Editing a minibinder against MarR

The target is the putative transcriptional regulator MarR from Helicobacter mustelae.

Target sequence: MEQSHTQESIAVLENNDIIKKIFAIEKKVRAIIVESLRQFDIGFEQAKLLMILEAHEQKSKEAIHAKRIAEILCKDKTTISRAIQVLEGKGLILCQKGSGDKRAIEISLTKEGKRLVGIVYNVKIHHIQKFHQHFTQEEKENLTRLLSHLLEILE

Starting binder sequence: MKKEYREILFAIIKEILGNINLTEEEKEKIWELFKKALPEDIDINFFTYKVYRAFANPDLSIEKEYEIFKEELKR

Modelled complex:
Amino acid sequence: MEQSHTQESIAVLENNDIIKKIFAIEKKVRAIIVESLRQFDIGFEQAKLLMILEAHEQKSKEAIHAKRIAEILCKDKTTISRAIQVLEGKGLILCQKGSGDKRAIEISLTKEGKRLVGIVYNVKIHHIQKFHQHFTQEEKENLTRLLSHLLEILE
Amino acid sequence: MKKEYREILFAIIKEILGNINLTEEEKEKIWELFKKALPEDIDINFFTYKVYRAFANPDLSIEKEYEIFKEELKR
Repeated sequence: MEQSHTQESIAVLENNDIIKKIFAIEKKVRAIIVESLRQFDIGFEQAKLLMILEAHEQKSKEAIHAKRIAEILCKDKTTISRAIQVLEGKGLILCQKGSGDKRAIEISLTKEGKRLVGIVYNVKIHHIQKFHQHFTQEEKENLTRLLSHLLEILE
Repeated sequence: MKKEYREILFAIIKEILGNINLTEEEKEKIWELFKKALPEDIDINFFTYKVYRAFANPDLSIEKEYEIFKEELKR
């Protein structure tokens, strides 16, 4: 009986403290990114779409399609289509009909879209440099190991 | 002027290639190569984007990453 109460109390306490800090960190990172892009009048979800395009273009020479983006973001087709229309209207992405599948719309970054991805990268690098200044190499390695272990436990 | 670009380059190299031990002489040689390839007026955000694209495969040598960087600049 005491052993069961202690384990439940420890699990609740650790989940509250660690998970709350993870959410707080995520919120701060999100706010930093949104602020960096405020001048371009795009939201966080639109920024996520741009970063998905960048990640895909790093790994593959094949174009990505709107259907695939919707799957990655776990969003319906209408929501993604609307975001795509906004980004295309701002000149940040290019939409073209695919050579293989006539109904497939291929999506890629424009030059201006790549510049905005660069803004996000620059914000990331500046905060990584601050991280390096405040933590030793051993502390950074330990933190990475612990966070990776936490991810494994939650799978 | 180009000091920001140098700092960004080596911050990205450290992030992507990890704990690679470059001497200051090696860093200067690498920077001179990247600097020679740069257009005089490249936007710093385009530069950062192009560096990330070049280093997308962290298993390549820095020399191969530089060759990819040169090709990215042509686009």

Every structure and binding effect described here comes from computation, not from measurement.

Candidate 1. The edits are N to D at position 45 and Y to F at position 49, both in the binder's third helix. N45 lies against the target's G118 and I119 and hydrogen bonds to its N122. Y49 rests on the target's E54, K114 and V117, with a hydrogen bond to E54. The modeled complex suggests that the pair tightens binding relative to the starting design, so it becomes the baseline. D45 keeps the old contacts and adds a salt bridge to the target's R115. F49 keeps its neighbors but gives up the hydrogen bond, and binder residues A11 and E15 loosen their hold on the target. The new charge pair may outweigh these losses, though neither edit is tried alone.

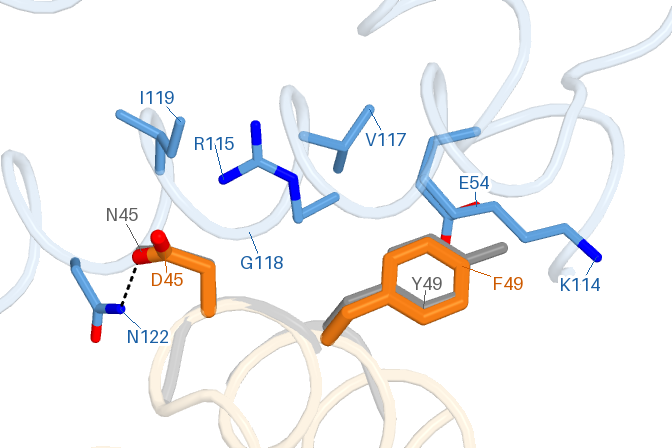
N to D at 45 and Y to F at 49, with old side chains in gray, new ones in orange, and target residues including E54, R115 and N122 in blue. These views use one predicted model apiece and draw its polar contacts as dashes; a bond that most other predictions lack is treated as absent in the text.

Candidate 2. This one changes F to D at position 46 and I to A at position 62. F46, in the third helix, leans on the target's K111 and R115, while I62, in the fourth, makes no lasting contact. There is reason to expect much weaker binding, and the baseline stays. No reliable bound arrangement emerges. An acid beside two basic residues looks attractive, but their long carbon stems may prefer a nonpolar partner. Shrinking I62 could also unsettle the binder's fold.

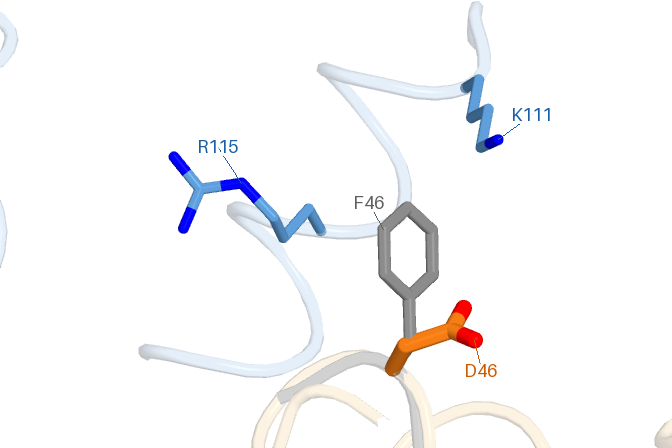
F to D at 46, overlaid on the baseline's pose near target K111 and R115.

Candidate 3. Two edits fall in the first helix: I to Q at position 8 and I to L at position 12. I8 grazes the target's N122 and I125, and I12 sits against that same I125. The pair seems highly unfavorable to predicted binding and is dropped. The model cannot place this binder with confidence. Glutamine adds polarity and leucine branches differently, so either might spoil the nonpolar fit around the target's I125.

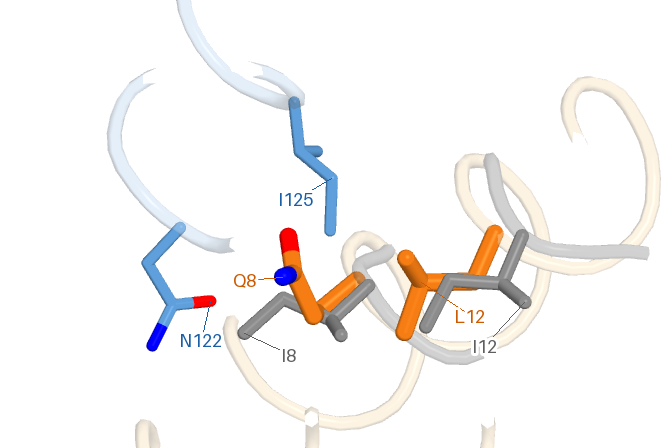
I to Q at 8 and I to L at 12, overlaid on the baseline's pose by target N122 and I125.

Candidate 4. The only edit is Y to Q at position 52, where the binder's third helix sets a tyrosine against the target's Y121. If it were made, predicted binding would be severely compromised, so Y52 stays. The variant has no dependable docked position. A flexible amide probably cannot replace the broad surface that one aromatic ring offers another.

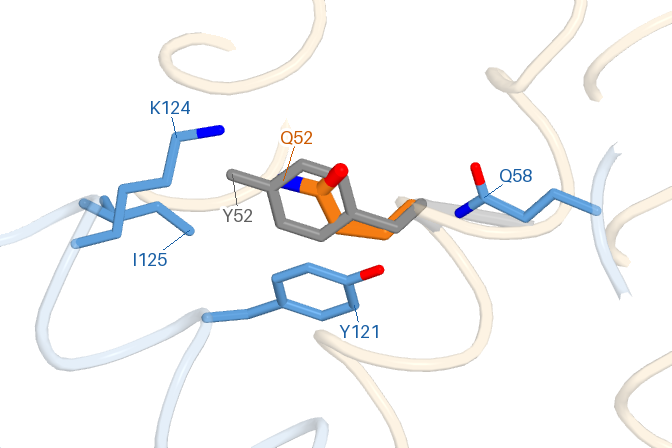
Y to Q at 52, with target Q58, Y121, K124 and I125.

Candidate 5. Here K goes to T at position 14 and F to Q at position 49. K14, in the first helix, only brushes the target's H132, whereas F49 nestles among its E54, K114 and V117. As a variant of the baseline, this is predicted to be a far weaker binder, and it is set aside. How it would sit on the target is unresolved. Losing the ring at 49 is the likelier cause, given how little K14 touches, but the effects are not separated.

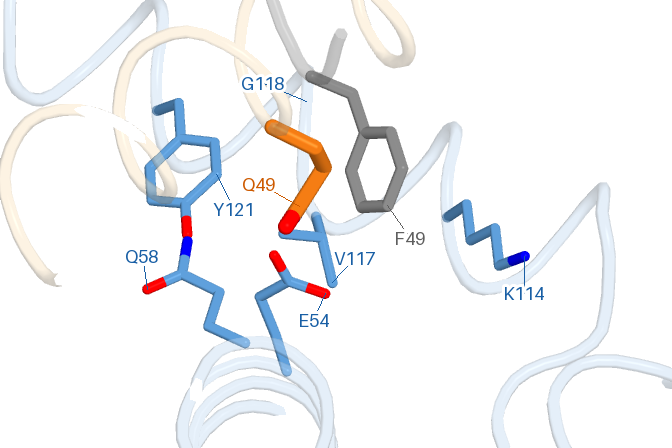
F to Q at 49, overlaid on the baseline's pose among target E54, K114, V117 and Y121.

Candidate 6. The third helix takes F to Y at position 46 and R to E at position 53. F46 contacts the target's K111 and R115. R53 forms salt bridges with the target's E54 and E57, though it also lies near the like-charged K114. Our model suggests that the pair greatly hinders recognition of the target, and neither edit is kept. No convincing complex forms. Reversing the charge at 53 presumably turns attraction to the glutamates into repulsion, which would mask any effect of the tyrosine.

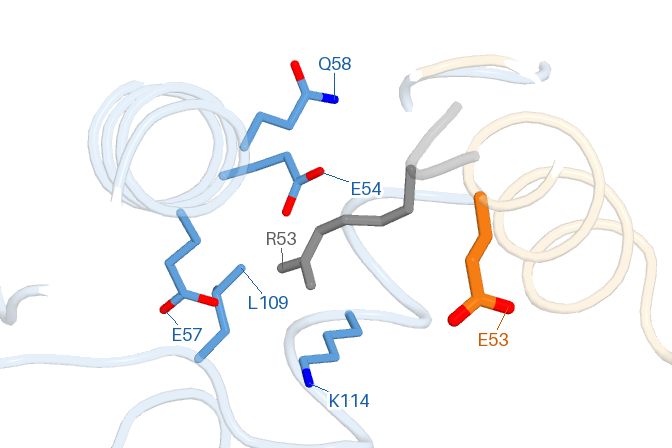
R to E at 53, overlaid on the baseline's pose near target E54, E57 and K114.

Candidate 7. The edits are D to K at position 45 and F to Y at position 49. D45 pairs with the target's R115, hydrogen bonds to N122 and touches G118 and I119, while F49 meets the target's E54, K114 and V117. The modeling suggests much looser binding, leaving the baseline in place. The binder's placement becomes uncertain. The starting design docks with tyrosine at 49, so suspicion falls mainly on the lysine, which would bring a positive charge up to the target's R115.

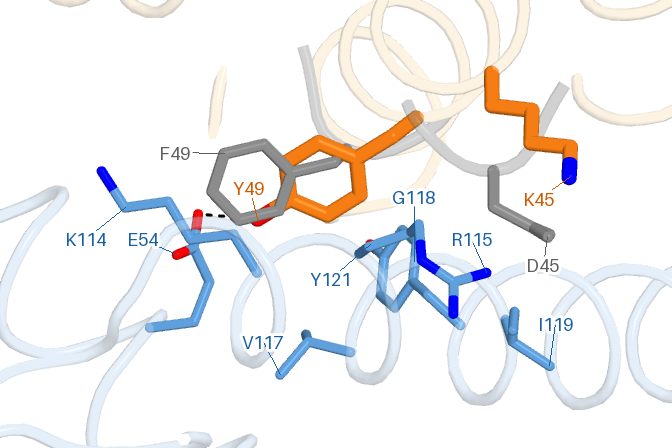
D to K at 45 and F to Y at 49, with target residues including E54, K114 and R115.

Candidate 8. A single edit, F to N at position 49, replaces the ring that lies against the target's E54, K114 and V117. We can expect it to make binding much weaker, so F49 remains. The prediction settles on no trustworthy binding mode. With nothing else changed, this is good evidence that the site needs more than a small polar group, probably a ring to cover the target's V117 and the stem of K114.

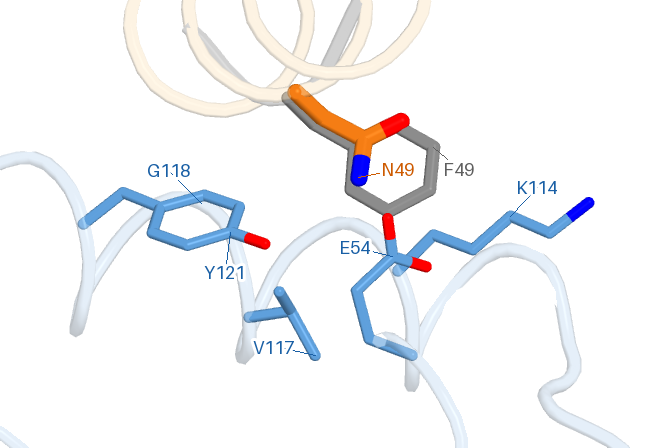
F to N at 49, overlaid on the baseline's pose beside target E54, K114 and V117.

Candidate 9. This candidate has E to G at position 15 and I to L at position 44. E15, in the first helix, makes a salt bridge to the target's K124, and I44, in the third, just reaches the target's N122. The combination appears very unfavorable to predicted binding and is not carried forward. Its docking is too uncertain to read contacts from. Glycine removes the charge pair and tends to destabilize helices, either of which could matter, and the leucine may contribute too.

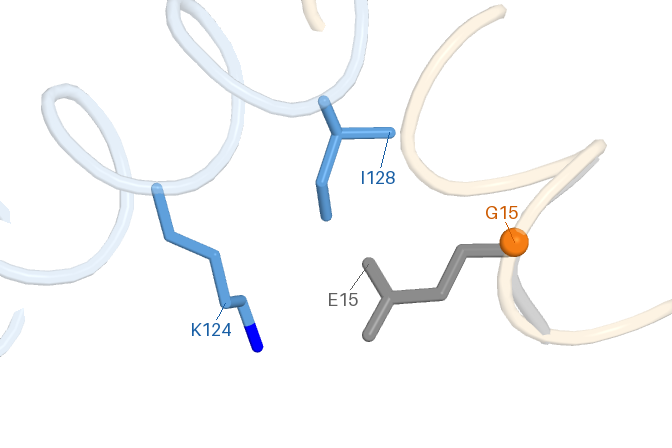
E to G at 15, overlaid on the baseline's pose near target K124 and I128.

Candidate 10. The edits are D to S at position 43 and F to Y at position 49. D43, in the loop before the third helix, lightly touches the target's R115, and F49 sits by the target's E54, K114 and V117. Were both made, binding would be expected to suffer badly, so the baseline holds. S43 has no stable contact, and binder D45 slips off the target's G118. Yet Y49 regains its hydrogen bond to the target's E54, and binder A11 and E15 recover contacts. Removing an acid near R115 may hurt, but the contacts do not explain so large a drop.

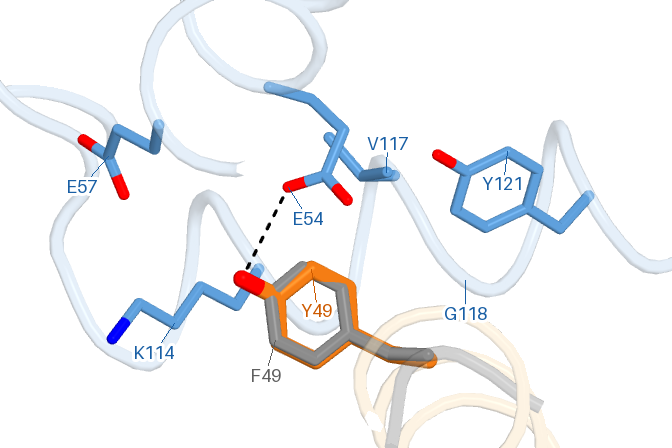
F to Y at 49, with target residues including E54, K114 and V117.

Candidate 11. Next come A to Y at position 11 and Y to S at position 52. A11, in the first helix, skims the target's I125 and Q129, while Y52 lies on the target's Y121. This variant is computed to be a much weaker binder than the baseline and is discarded. The model finds no secure fit. As in candidate 4, losing the ring at 52 could be enough, though a bulky residue at 11 may also crowd the target.

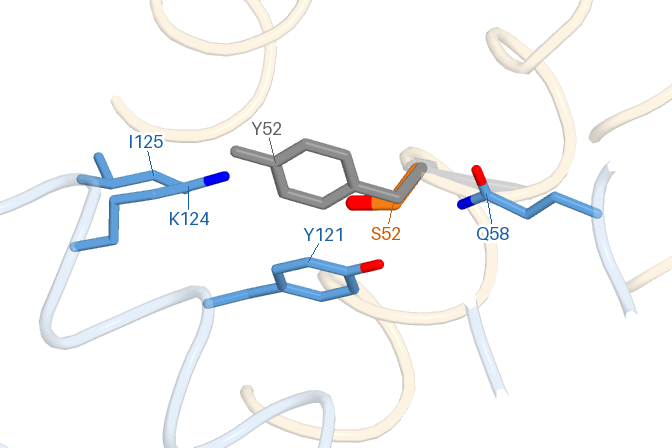
Y to S at 52, overlaid on the baseline's pose with target Y121, K124 and I125.

Candidate 12. Here K becomes I at position 14 and F becomes W at position 46. K14 has only glancing contact with the target's H132, and F46 lies along the target's K111 and R115. Our model suggests that these edits sharply hinder recognition, and the baseline is unchanged. No well-defined complex results. Tryptophan may be too large for the site, although the edit at 14 could share the blame.

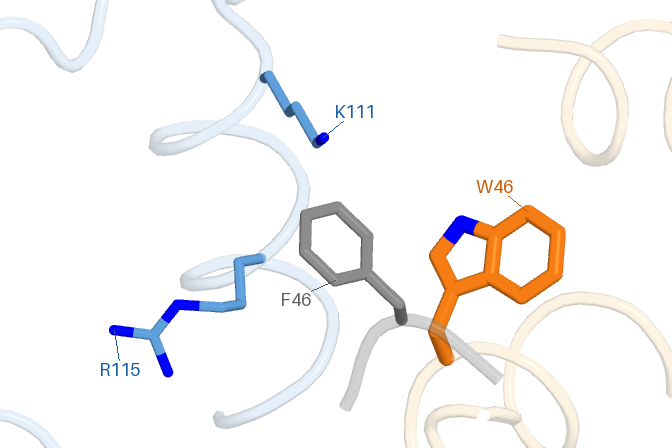
F to W at 46, overlaid on the baseline's pose beside target K111 and R115.

Candidate 13. The edit is A to E at position 56, where the third helix brings a methyl group up to the target's Q58. The modeling suggests that this loosens binding greatly, so A56 is retained. The binder no longer docks in a reliable way. Glutamate may be too long for this spot, and it would add negative charge near the target's acidic E54 and E57.

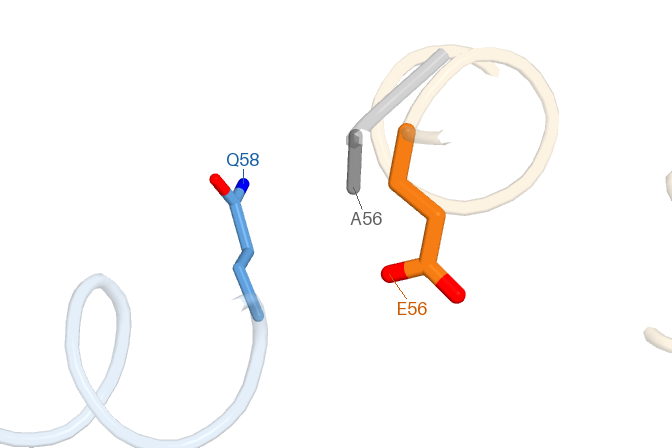
A to E at 56, next to target Q58.

Candidate 14. The lone edit is F to L at position 46, replacing the ring that rests on the target's K111 and R115. There is reason to expect stronger binding, and this becomes the new baseline. L46 still touches the target's K111 and now meets K114 in place of R115. A smaller nonpolar side chain may settle more easily among the lysine stems. That reading fits the results with aspartate, tyrosine and tryptophan here, though each of those came with a second edit.

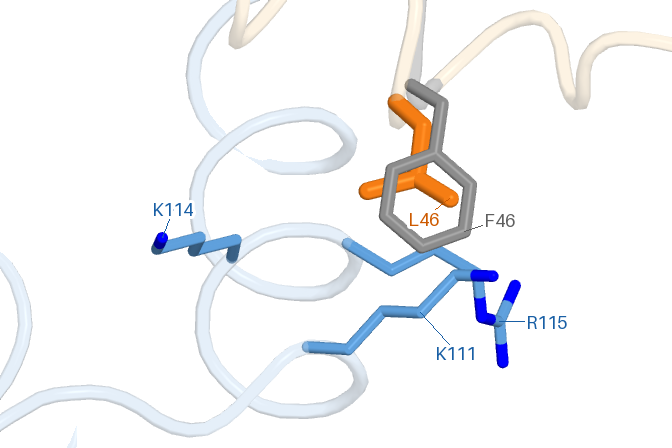
F to L at 46, with target K111, K114 and R115.

Candidate 15. The edits are E to Q at position 15 and R to A at position 75. In the current baseline E15 lies against the target's I128, and R75, the binder's last residue, has no consistent contact. The pair looks strongly unfavorable to predicted binding and is left behind. Q15 still touches the target's I128 and A75 remains out of contact, so the contacts offer no explanation. Lost attraction to the target's nearby K124 is one possibility.

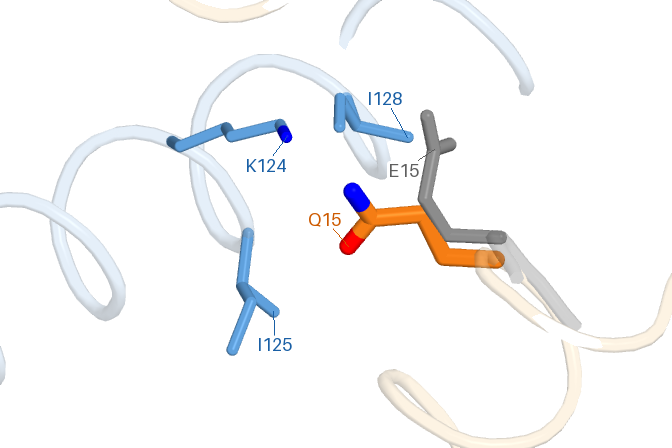
E to Q at 15, with target K124, I125 and I128.

Candidate 16. This one has D to Q at position 45 and F to Y at position 49. D45 touches the target's R115, G118 and I119, with a salt bridge to R115 and a hydrogen bond to N122. F49 adjoins the target's E54, K114 and V117. If these edits were made, modeled binding would be heavily compromised, so neither is adopted. Q45 keeps its neighbors but loses both polar links. Y49 hydrogen bonds to the target's E54 and binder E15 reaches the target's I125, but binder R53 loses its salt bridge to the target's E57. The missing polar links probably outweigh the gains.

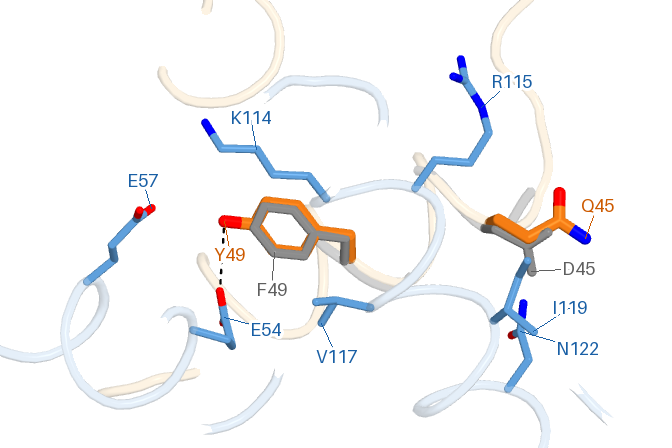
D to Q at 45 and F to Y at 49, with target residues including E54, E57, R115 and N122.

Candidate 17. The edit is A to K at position 56, the alanine facing the target's Q58. The variant is predicted to be a weaker binder than the baseline, which stays. K56 touches the target's Q58 and gains no new partner. The penalty is milder than glutamate's, measured against an earlier baseline, perhaps because a positive charge better suits the acidic neighborhood. That both charges lose suggests this position favors a small side chain.

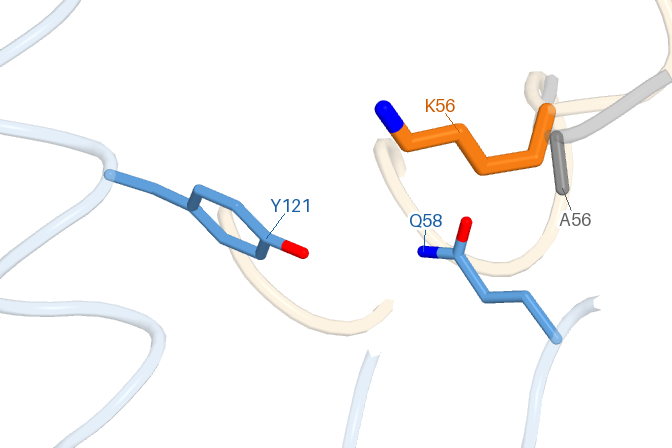
A to K at 56, with target Q58 and Y121.

Candidate 18. The edits are K to F at position 50, in the third helix, and E to N at position 65, in the fourth. Neither original residue keeps up any contact with the target. Our model suggests that the pair enhances recognition, and it becomes the baseline. The new side chains make no regular contact either, so the interface does not account for the gain. An indirect effect on the binder's fold or charge is possible, and neither edit can be credited alone.

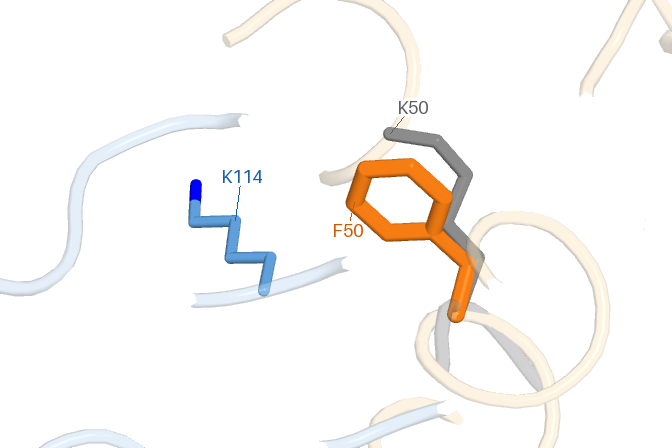
K to F at 50, shown with target K114.

Candidate 19. Here D goes to E at position 45 and A to L at position 56. D45 lies against the target's R115, G118 and I119 and hydrogen bonds to N122, while A56 meets the target's Q58. The modeled complex suggests far looser binding, and the baseline stands. E45 retains only the target's I119, while L56 still touches Q58. Binder D43 trades its close fit against the target's R115 for a salt bridge with it. Glutamate may be too long to make the bond to N122, and leucine may crowd position 56.

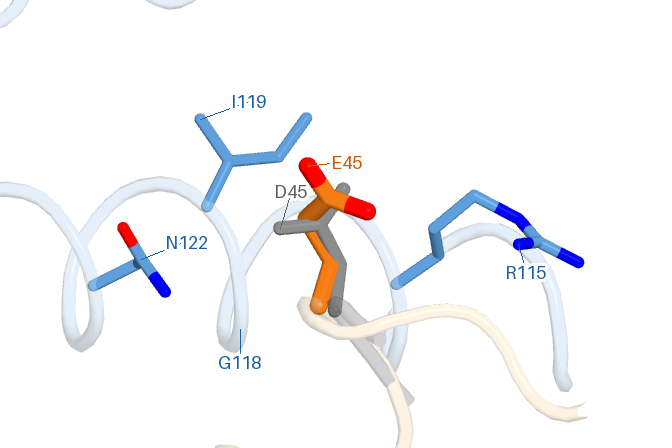
D to E at 45, with target R115, G118, I119 and N122.

The best design overall is candidate 18, which is predicted to bind far better than the start and has a confidently modeled interface. It carries N to D at 45, F to L at 46, Y to F at 49, K to F at 50 and E to N at 65.

Final binder sequence: MKKEYREILFAIIKEILGNINLTEEEKEKIWELFKKALPEDIDIDLFTFFVYRAFANPDLSIEKNYEIFKEELKR

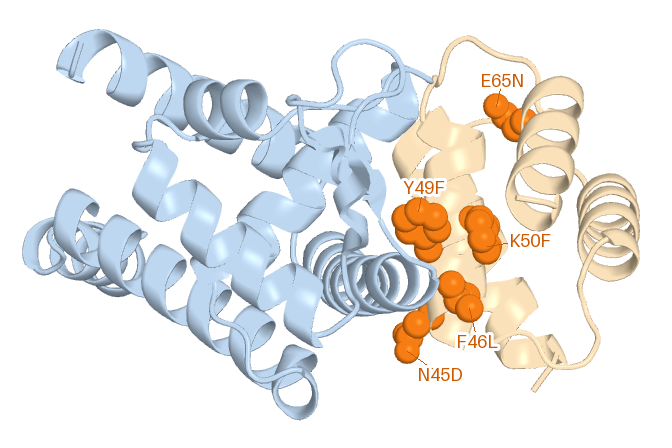
The whole final complex, with the target in pale blue, the binder in pale orange and the side chains that differ from the start as orange spheres.

So what does this target want? The predictions favor an interface carried by the binder's third helix. Position 45 suits a short acid beside the target's R115 that can hydrogen bond to N122, a partner it shares with binder T48. Position 46 favors a modest nonpolar side chain, leucine, against the target's K111, K114 and R115. Aromatic rings belong at 49, with phenylalanine by the target's L109, K114 and V117, and at 52, with tyrosine on the target's Y121. Arginine at 53 complements the target's E54 and E57, and alanine fits at 56 beside Q58. In support, binder A11 and I12 cover the target's I125, E15 pairs with its K124, and D43 sits by its R115.

The predictions argue most directly against replacing the rings at 49 or 52 with polar amides, and against long, charged side chains at 56. Evidence from paired edits also discourages longer or positive residues at 45, an acid or larger ring at 46, an acid at 53, and removing the acids at 15 or 43. Tyrosine at 49 offers an extra hydrogen bond, but every candidate that restores it, always alongside another edit, is predicted to bind much more weakly.